Interviewer: What is the target, and where does the binder sit?

Designer: It is a putative transcriptional regulator from Staphylococcaceae, possibly one domain of it. A 72-residue minibinder lays its second and third helices against a site made of helices, loops and strands. All structures and binding changes here come from computer predictions, not laboratory measurements.

Interviewer: The target's sequence is: MLENDYAKLLIKKRRSLNMTQSEVAIKVGISRTYYTDIENGRSFPSGRTMLKINEVLPIFFIINDANRDYKEA

The binder starts as: MSEEEVVERVKRRLEEYVKEHPEKREKYEKLKKTIAEHVNDMFSIFKPKPNAEEQFEAIEEVIYELLKRRLQ

A model of the two together, with the target as the first chain:
């Protein structure tokens, strides 16, 4: 198991959207086994796969969006 | 590869894009200041191992694409 926060963020976001692992995998275009490995920290996805996952489960937001306000603080 | 190398690679790729799209230069100069912070956030989430070149390349690609989309 990889010690990283990405897997935890995926689980949290998927559950908040009431989606199964199979539903996410289908929308991303990868196998359920591969998605499950990523979500459990057993695999590290490519940049292309991360971008596709982010379209289905939005986790990454660029700082000049609403996610971070570093200049205003 | 190091986090600082990822920052430099993203800057280089975005500067190449801006050279072909000079109308984007002003927006890029503002965005340029945030690149190091975006890279740091990704490294905090993924915690790539120093010898995992593939993981560094994945992070670089994600940040480059997301920032390029902001310029478009």

Each mutant is compared with the parent sequence, the best design so far. What does Gln55Arg, in the binder's third helix, do?

Designer: Predicted affinity falls, so Gln55 stays. Both side chains rest against target Phe44, but with arginine the binder shifts, bringing its Glu61 to target Gly47 and Arg48. Those new contacts evidently do not compensate.

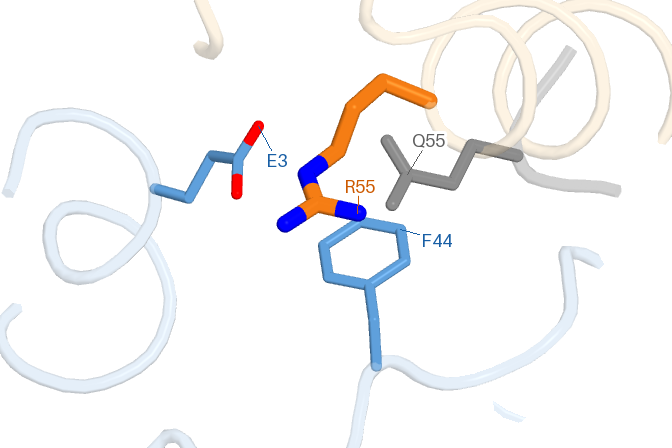
Gln55Arg beside target Glu3 and Phe44, with the old side chain gray, the new one orange and target residues blue. In every panel, a dashed line is a polar contact in that particular model; the discussion ignores those that don't recur across predictions.

Interviewer: What about Gln55Glu with Val62Ile, in the same helix?

Designer: The pair is expected to reduce affinity and is dropped. Glutamate still meets target Phe44. Isoleucine keeps valine's contacts with target Met50 and Leu51, but trades Gly47 for Phe60. Either the new charge or the extra bulk could be responsible.

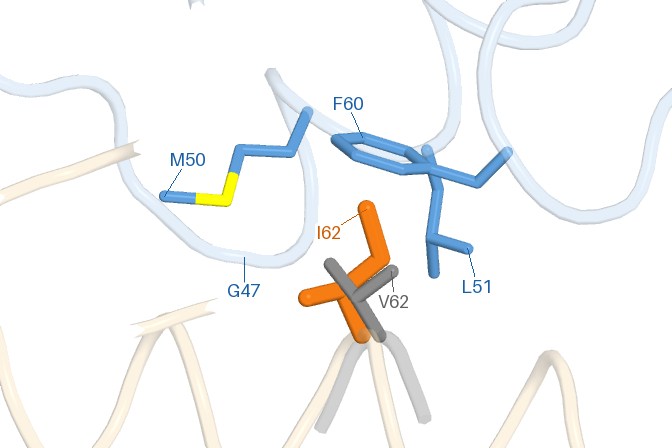
Val62Ile among target Gly47, Met50, Leu51 and Phe60.

Interviewer: And His38Asn in the second helix, with Arg70Gln in the third?

Designer: Predicted affinity rises, and both swaps enter the parent sequence. His38 has no stable partner, whereas Asn38 lies against target Ile62 and Ile63 and hydrogen-bonds to the Ile63 backbone. Gln70 settles against Ile62, which arginine only grazes. The binder also shifts, drawing its Ile45 off target Phe60. Neutral amides may suit this strand's exposed backbone, but neither swap can be credited alone.

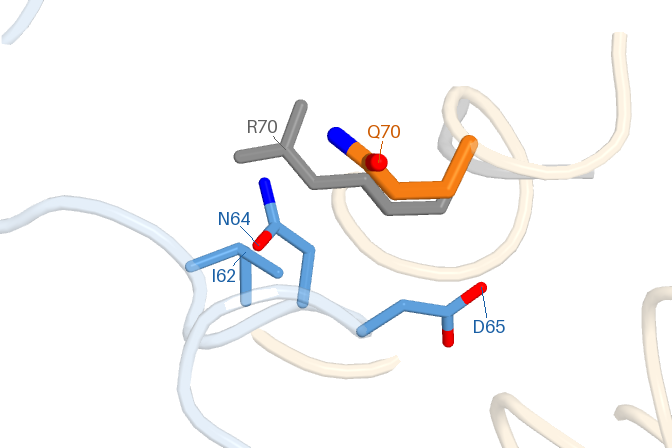
Arg70Gln near target Ile62, Asn64 and Asp65.

Interviewer: What happens with Ile45Val, toward the end of the second helix?

Designer: Predicted affinity is about the same, so Ile45 remains. Valine keeps the backbone hydrogen bonds to target Asp5 and Tyr6 and still nestles against Tyr6 and Leu9. Isoleucine's extra carbon seems dispensable.

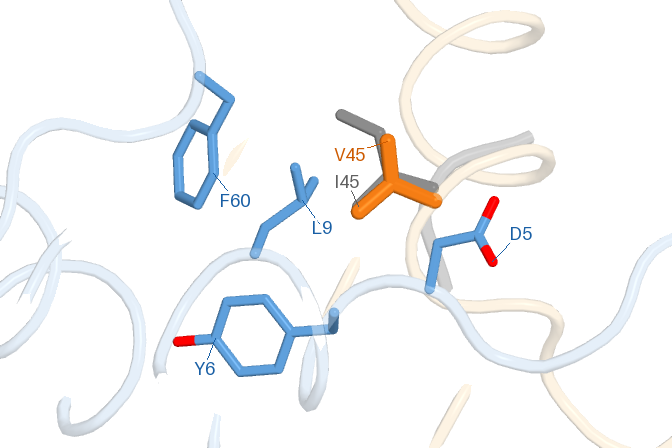
Ile45Val with target Asp5, Tyr6, Leu9 and Phe60.

Interviewer: How does Asn38Lys compare?

Designer: There is little change in predicted affinity, and Asn38 is retained. Lysine gives up target Ile62 and Ile63, hydrogen bond included, for Phe61. The binder repositions, losing some other contacts while its Ile45 gains target Asp5 and Phe60, so gains may offset losses.

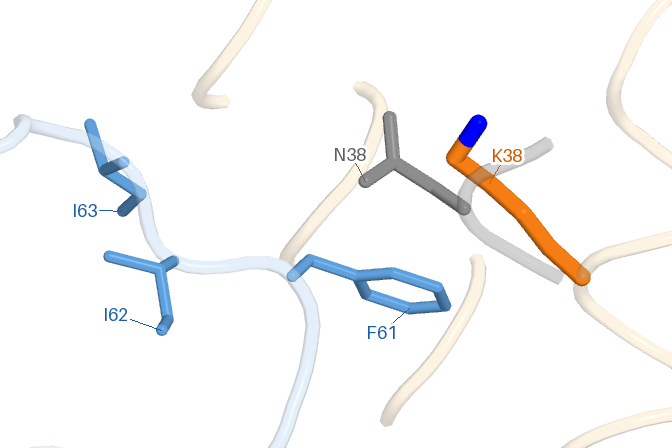
Asn38Lys alongside target Phe61, Ile62 and Ile63.

Interviewer: Suppose the third helix takes Gln55Tyr and Ala58Met together.

Designer: Expected affinity holds level, and neither is adopted. Tyrosine stays on target Phe44, while methionine reaches Phe44, Gly47 and Met50 in place of alanine's Ser46. However, binder Ile45 loses its backbone hydrogen bonds, and binder Lys47 its salt bridge to target Asp5. Added nonpolar contact may merely balance those losses.

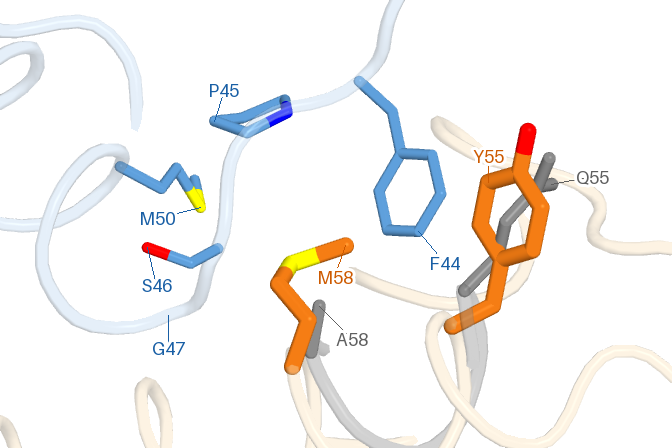
Ala58Met and Gln55Tyr by target Phe44, Ser46, Gly47 and Met50.

Interviewer: What about Lys47Asn, in the loop between those helices?

Designer: This swap is expected to enhance affinity and joins the parent sequence. Lysine forms a salt bridge with target Asp5, while asparagine only brushes Glu3 and Asn4, so the contacts don't explain the gain. Exposed salt bridges often contribute little, because water competes for both charges.

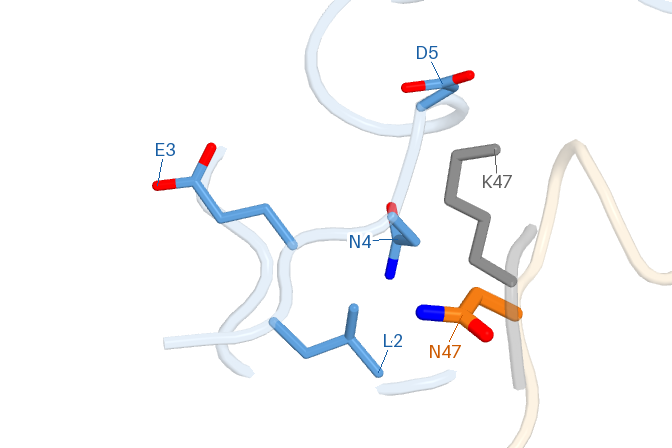
Lys47Asn near target Leu2, Glu3, Asn4 and Asp5.

Interviewer: And Asp41Asn, in the second helix?

Designer: Predicted affinity rises, so Asn41 is carried forward. Either residue makes only glancing contact with target Ile63. Removing a negative charge near a nonpolar side chain might help, but no new contact accounts for it.

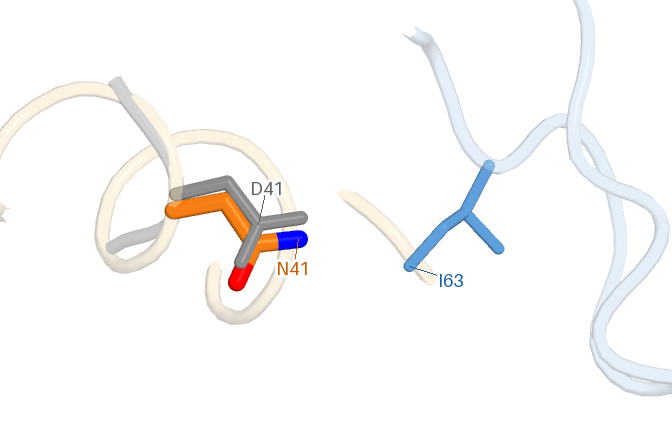
Asp41Asn next to target Ile63.

Interviewer: How does the mutant with Leu31Ser, in the second helix, and Gln55Phe fare?

Designer: Its predicted affinity falls sharply, and it is discarded. Serine loses leucine's contact with target Asn64, while phenylalanine keeps glutamine's with Phe44. Binder Thr34 and Ile45 lose hydrogen bonds to the backbones of target Ile63 and Asp5, and binder Ile59 leaves target Phe44. Both ends of the interface seem to loosen, though the swaps' shares cannot be separated.

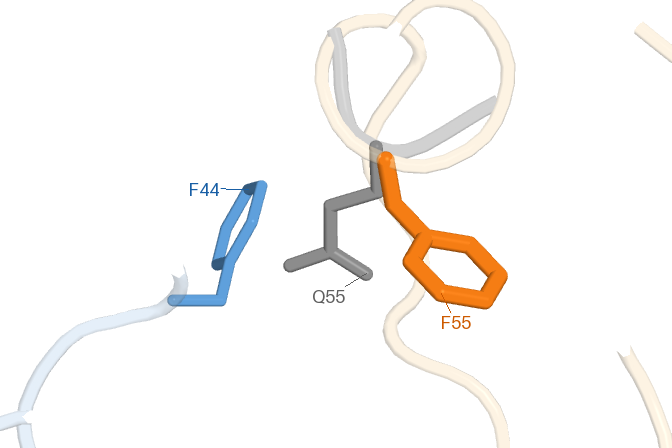
Gln55Phe beside target Phe44.

Interviewer: What do Thr34Phe and Asn38Met do, a turn apart on the second helix?

Designer: They are expected to reduce affinity greatly, so the parent sequence stands. Thr34 and Asn38 each hydrogen-bond to the backbone of target Ile63. Both replacements still touch Ile63, and phenylalanine reaches target Arg68, but neither side chain can supply that bond. Nonpolar bulk appears a poor substitute along this strand.

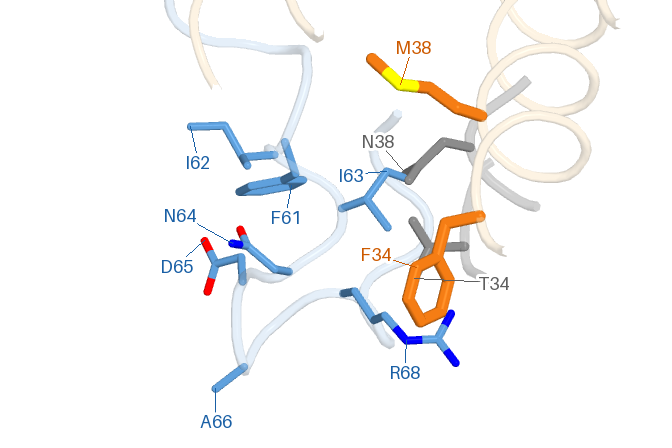
Thr34Phe and Asn38Met with target Ile62, Ile63, Asn64, Asp65 and Arg68.

Interviewer: And Gln55Lys by itself?

Designer: Predicted affinity falls, leaving glutamine in place. Lysine also leans on target Phe44, but binder Ile45 loses its backbone bond to target Asp5. Together with the arginine result, this suggests that a long, positive side chain fits poorly here.

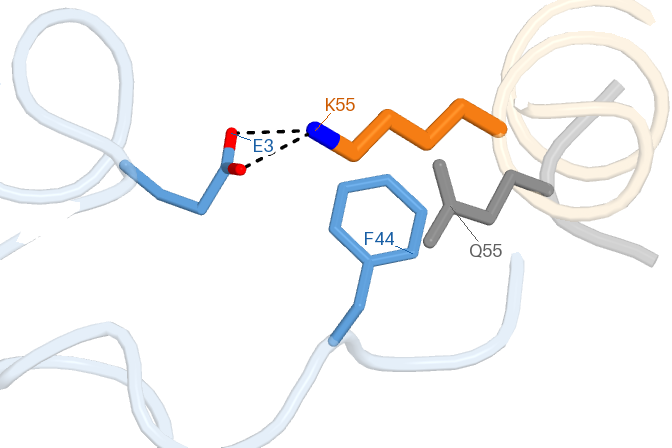
Gln55Lys near target Glu3 and Phe44.

Interviewer: What if Gln55Asn comes with the reversal Gln70Arg?

Designer: Predicted affinity hardly moves, and neither swap is kept. Asparagine maintains contact with target Phe44. Arginine preserves the hydrogen bond that Gln70 now makes to target Asn64, but lies against Lys71 instead of Ile62, and binder Phe46 loses target Phe60. Glutamine therefore seems not to be the only option at either position.

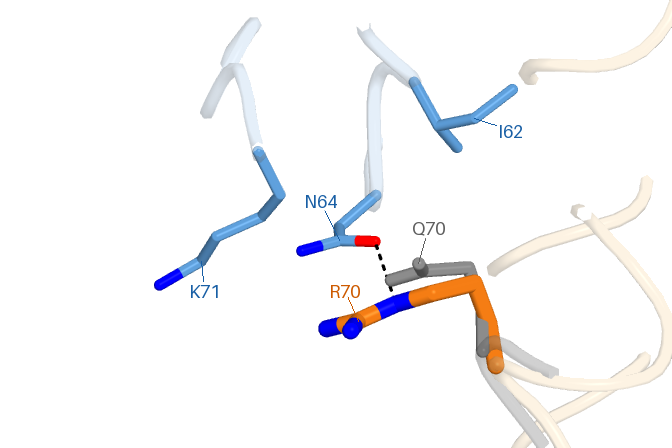
Gln70Arg among target Ile62, Asn64 and Lys71.

Interviewer: How about Gln70Val?

Designer: A steep fall in predicted affinity rules it out. Valine loses both the contact with target Ile62 and the hydrogen bond to Asn64, touching target Ala66 instead as the binder shifts. The position probably needs reach and a polar tip, which glutamine and arginine both offer.

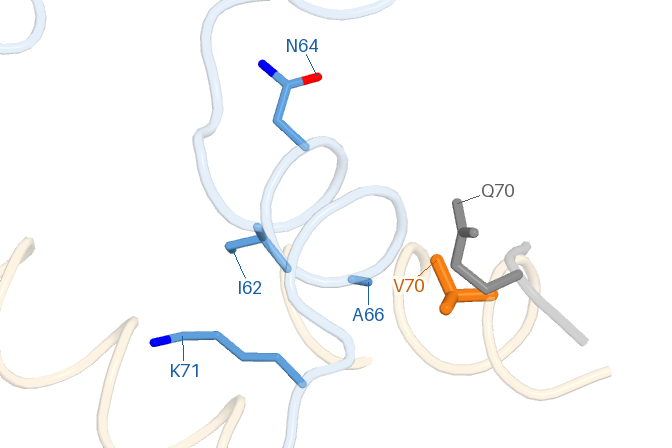
Gln70Val with target Ile62, Asn64, Ala66 and Lys71.

Interviewer: What does Ala58Gln do in the third helix?

Designer: It leaves expected affinity essentially unchanged, so alanine stays. Glutamine keeps the contact with target Ser46 and adds a hydrogen bond to the Gly47 backbone. That bond may only repay the cost of immobilizing a flexible side chain and stripping away its water.

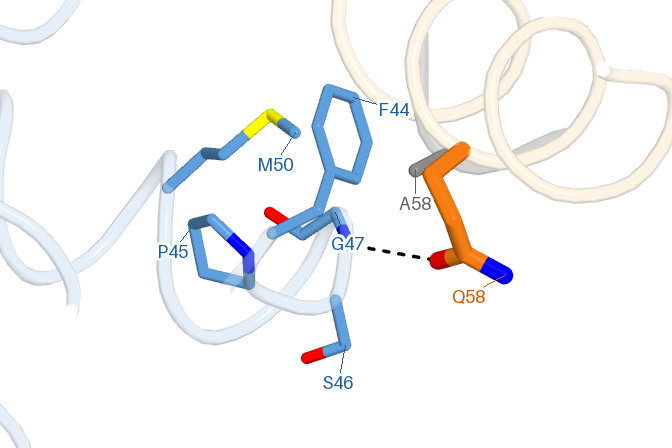
Ala58Gln by target Phe44, Pro45, Ser46, Gly47 and Met50.

Interviewer: And Val62Tyr, one turn along?

Designer: Tyrosine is expected to reduce affinity and is not kept. It retains target Met50, Leu51 and Phe60 and hydrogen-bonds to Asn54, but loses Gly47, while binder Leu66 comes off Phe60. The ring may be too large for the space valine fills.

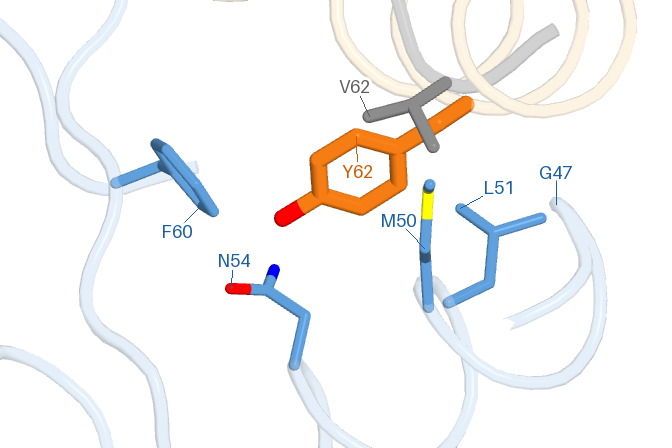
Val62Tyr amid target Gly47, Met50, Leu51, Asn54 and Phe60.

Interviewer: Back on the second helix, what about Thr34Ser?

Designer: Predicted affinity is much the same, and Thr34 remains. Serine lets go of target Asn64 and Asp65 but still touches Ile63 and bonds to its backbone. That suggests the hydroxyl matters more than threonine's methyl group.

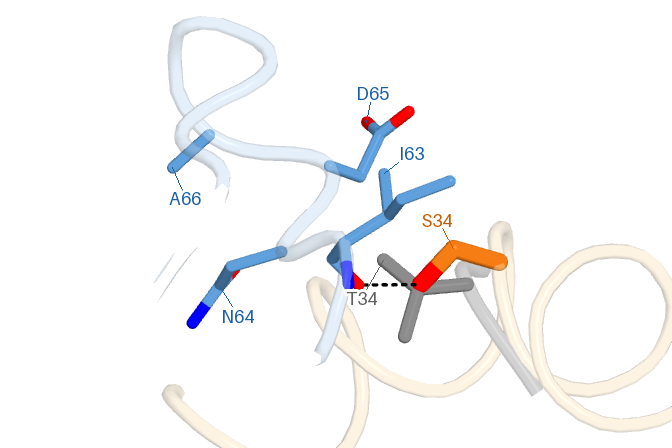
Thr34Ser alongside target Ile63, Asn64, Asp65 and Ala66.

Interviewer: What comes of Met42Ile, in the same helix?

Designer: Predicted affinity rises, and Ile42 becomes part of the parent sequence. Both residues sit against target Phe60, so the contacts alone give no reason. The stiffer, branched isoleucine may fit the ring better or give up less freedom on binding.

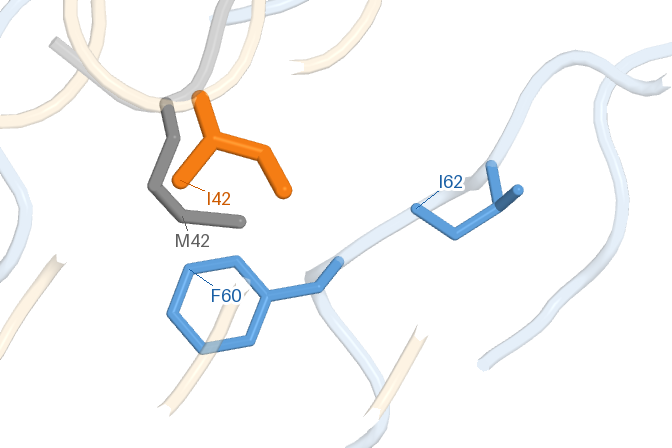
Met42Ile beside target Phe60 and Ile62.

Interviewer: And Glu37Phe in the second helix, with Leu66Ala in the third?

Designer: This mutant is expected to reduce affinity severely and is set aside. Phenylalanine keeps target Ile63 and gains Tyr70, but forfeits glutamate's salt bridge to Arg68. Leucine spans target Leu51, Phe60, Ile62 and Ala73, whereas alanine reaches only Ile62. Several other contacts rearrange too. A gap in the nonpolar center, the lost charge pair or both could explain it.

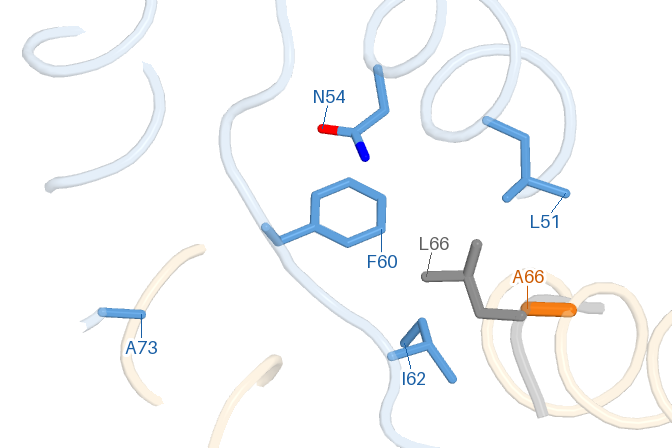
Leu66Ala with target Leu51, Asn54, Phe60, Ile62 and Ala73.

Interviewer: Which design is best overall?

Designer: The one carrying His38Asn, Asp41Asn, Met42Ile, Lys47Asn and Arg70Gln. Its predicted affinity is far above the starting design's, and its interface is modelled with confidence. Its sequence is: MSEEEVVERVKRRLEEYVKEHPEKREKYEKLKKTIAENVNNIFSIFNPKPNAEEQFEAIEEVIYELLKRQLQ

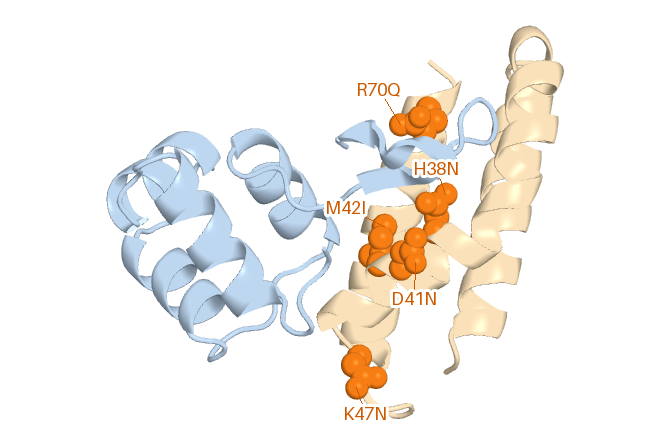
The final complex, with the target pale blue, the binder pale orange and side chains that differ from the start as orange spheres.

Interviewer: So what does this target want from a binder?

Designer: The predictions favor a closely fitted nonpolar center. Binder Ile42, Phe46, Val62 and Leu66 gather around target Phe60 and its neighbors Met50, Leu51 and Ile62. At one edge, isoleucine or valine at binder position 45 covers target Tyr6 and Leu9 while making backbone hydrogen bonds.

Along the target's strand, they favor polar side chains on the binder: a small hydroxyl at 34, neutral asparagine at 38 and 41, and a long hydrogen-bonding residue at 70. Lysine is tolerated at 38, but asparagine does better than lysine at 47. Binder Gln55 rests on target Phe44, and binder Glu37 and Arg69 pair with target Arg68 and Glu55, though neither salt bridge is tested alone.

The swaps to avoid are arginine or lysine at binder position 55, tyrosine at 62 and valine at 70. Less certainly, because the evidence comes from paired swaps, the predictions also disfavor bulky nonpolar residues at 34 and 38, an aromatic ring at 37, and shrinking Leu31 or Leu66.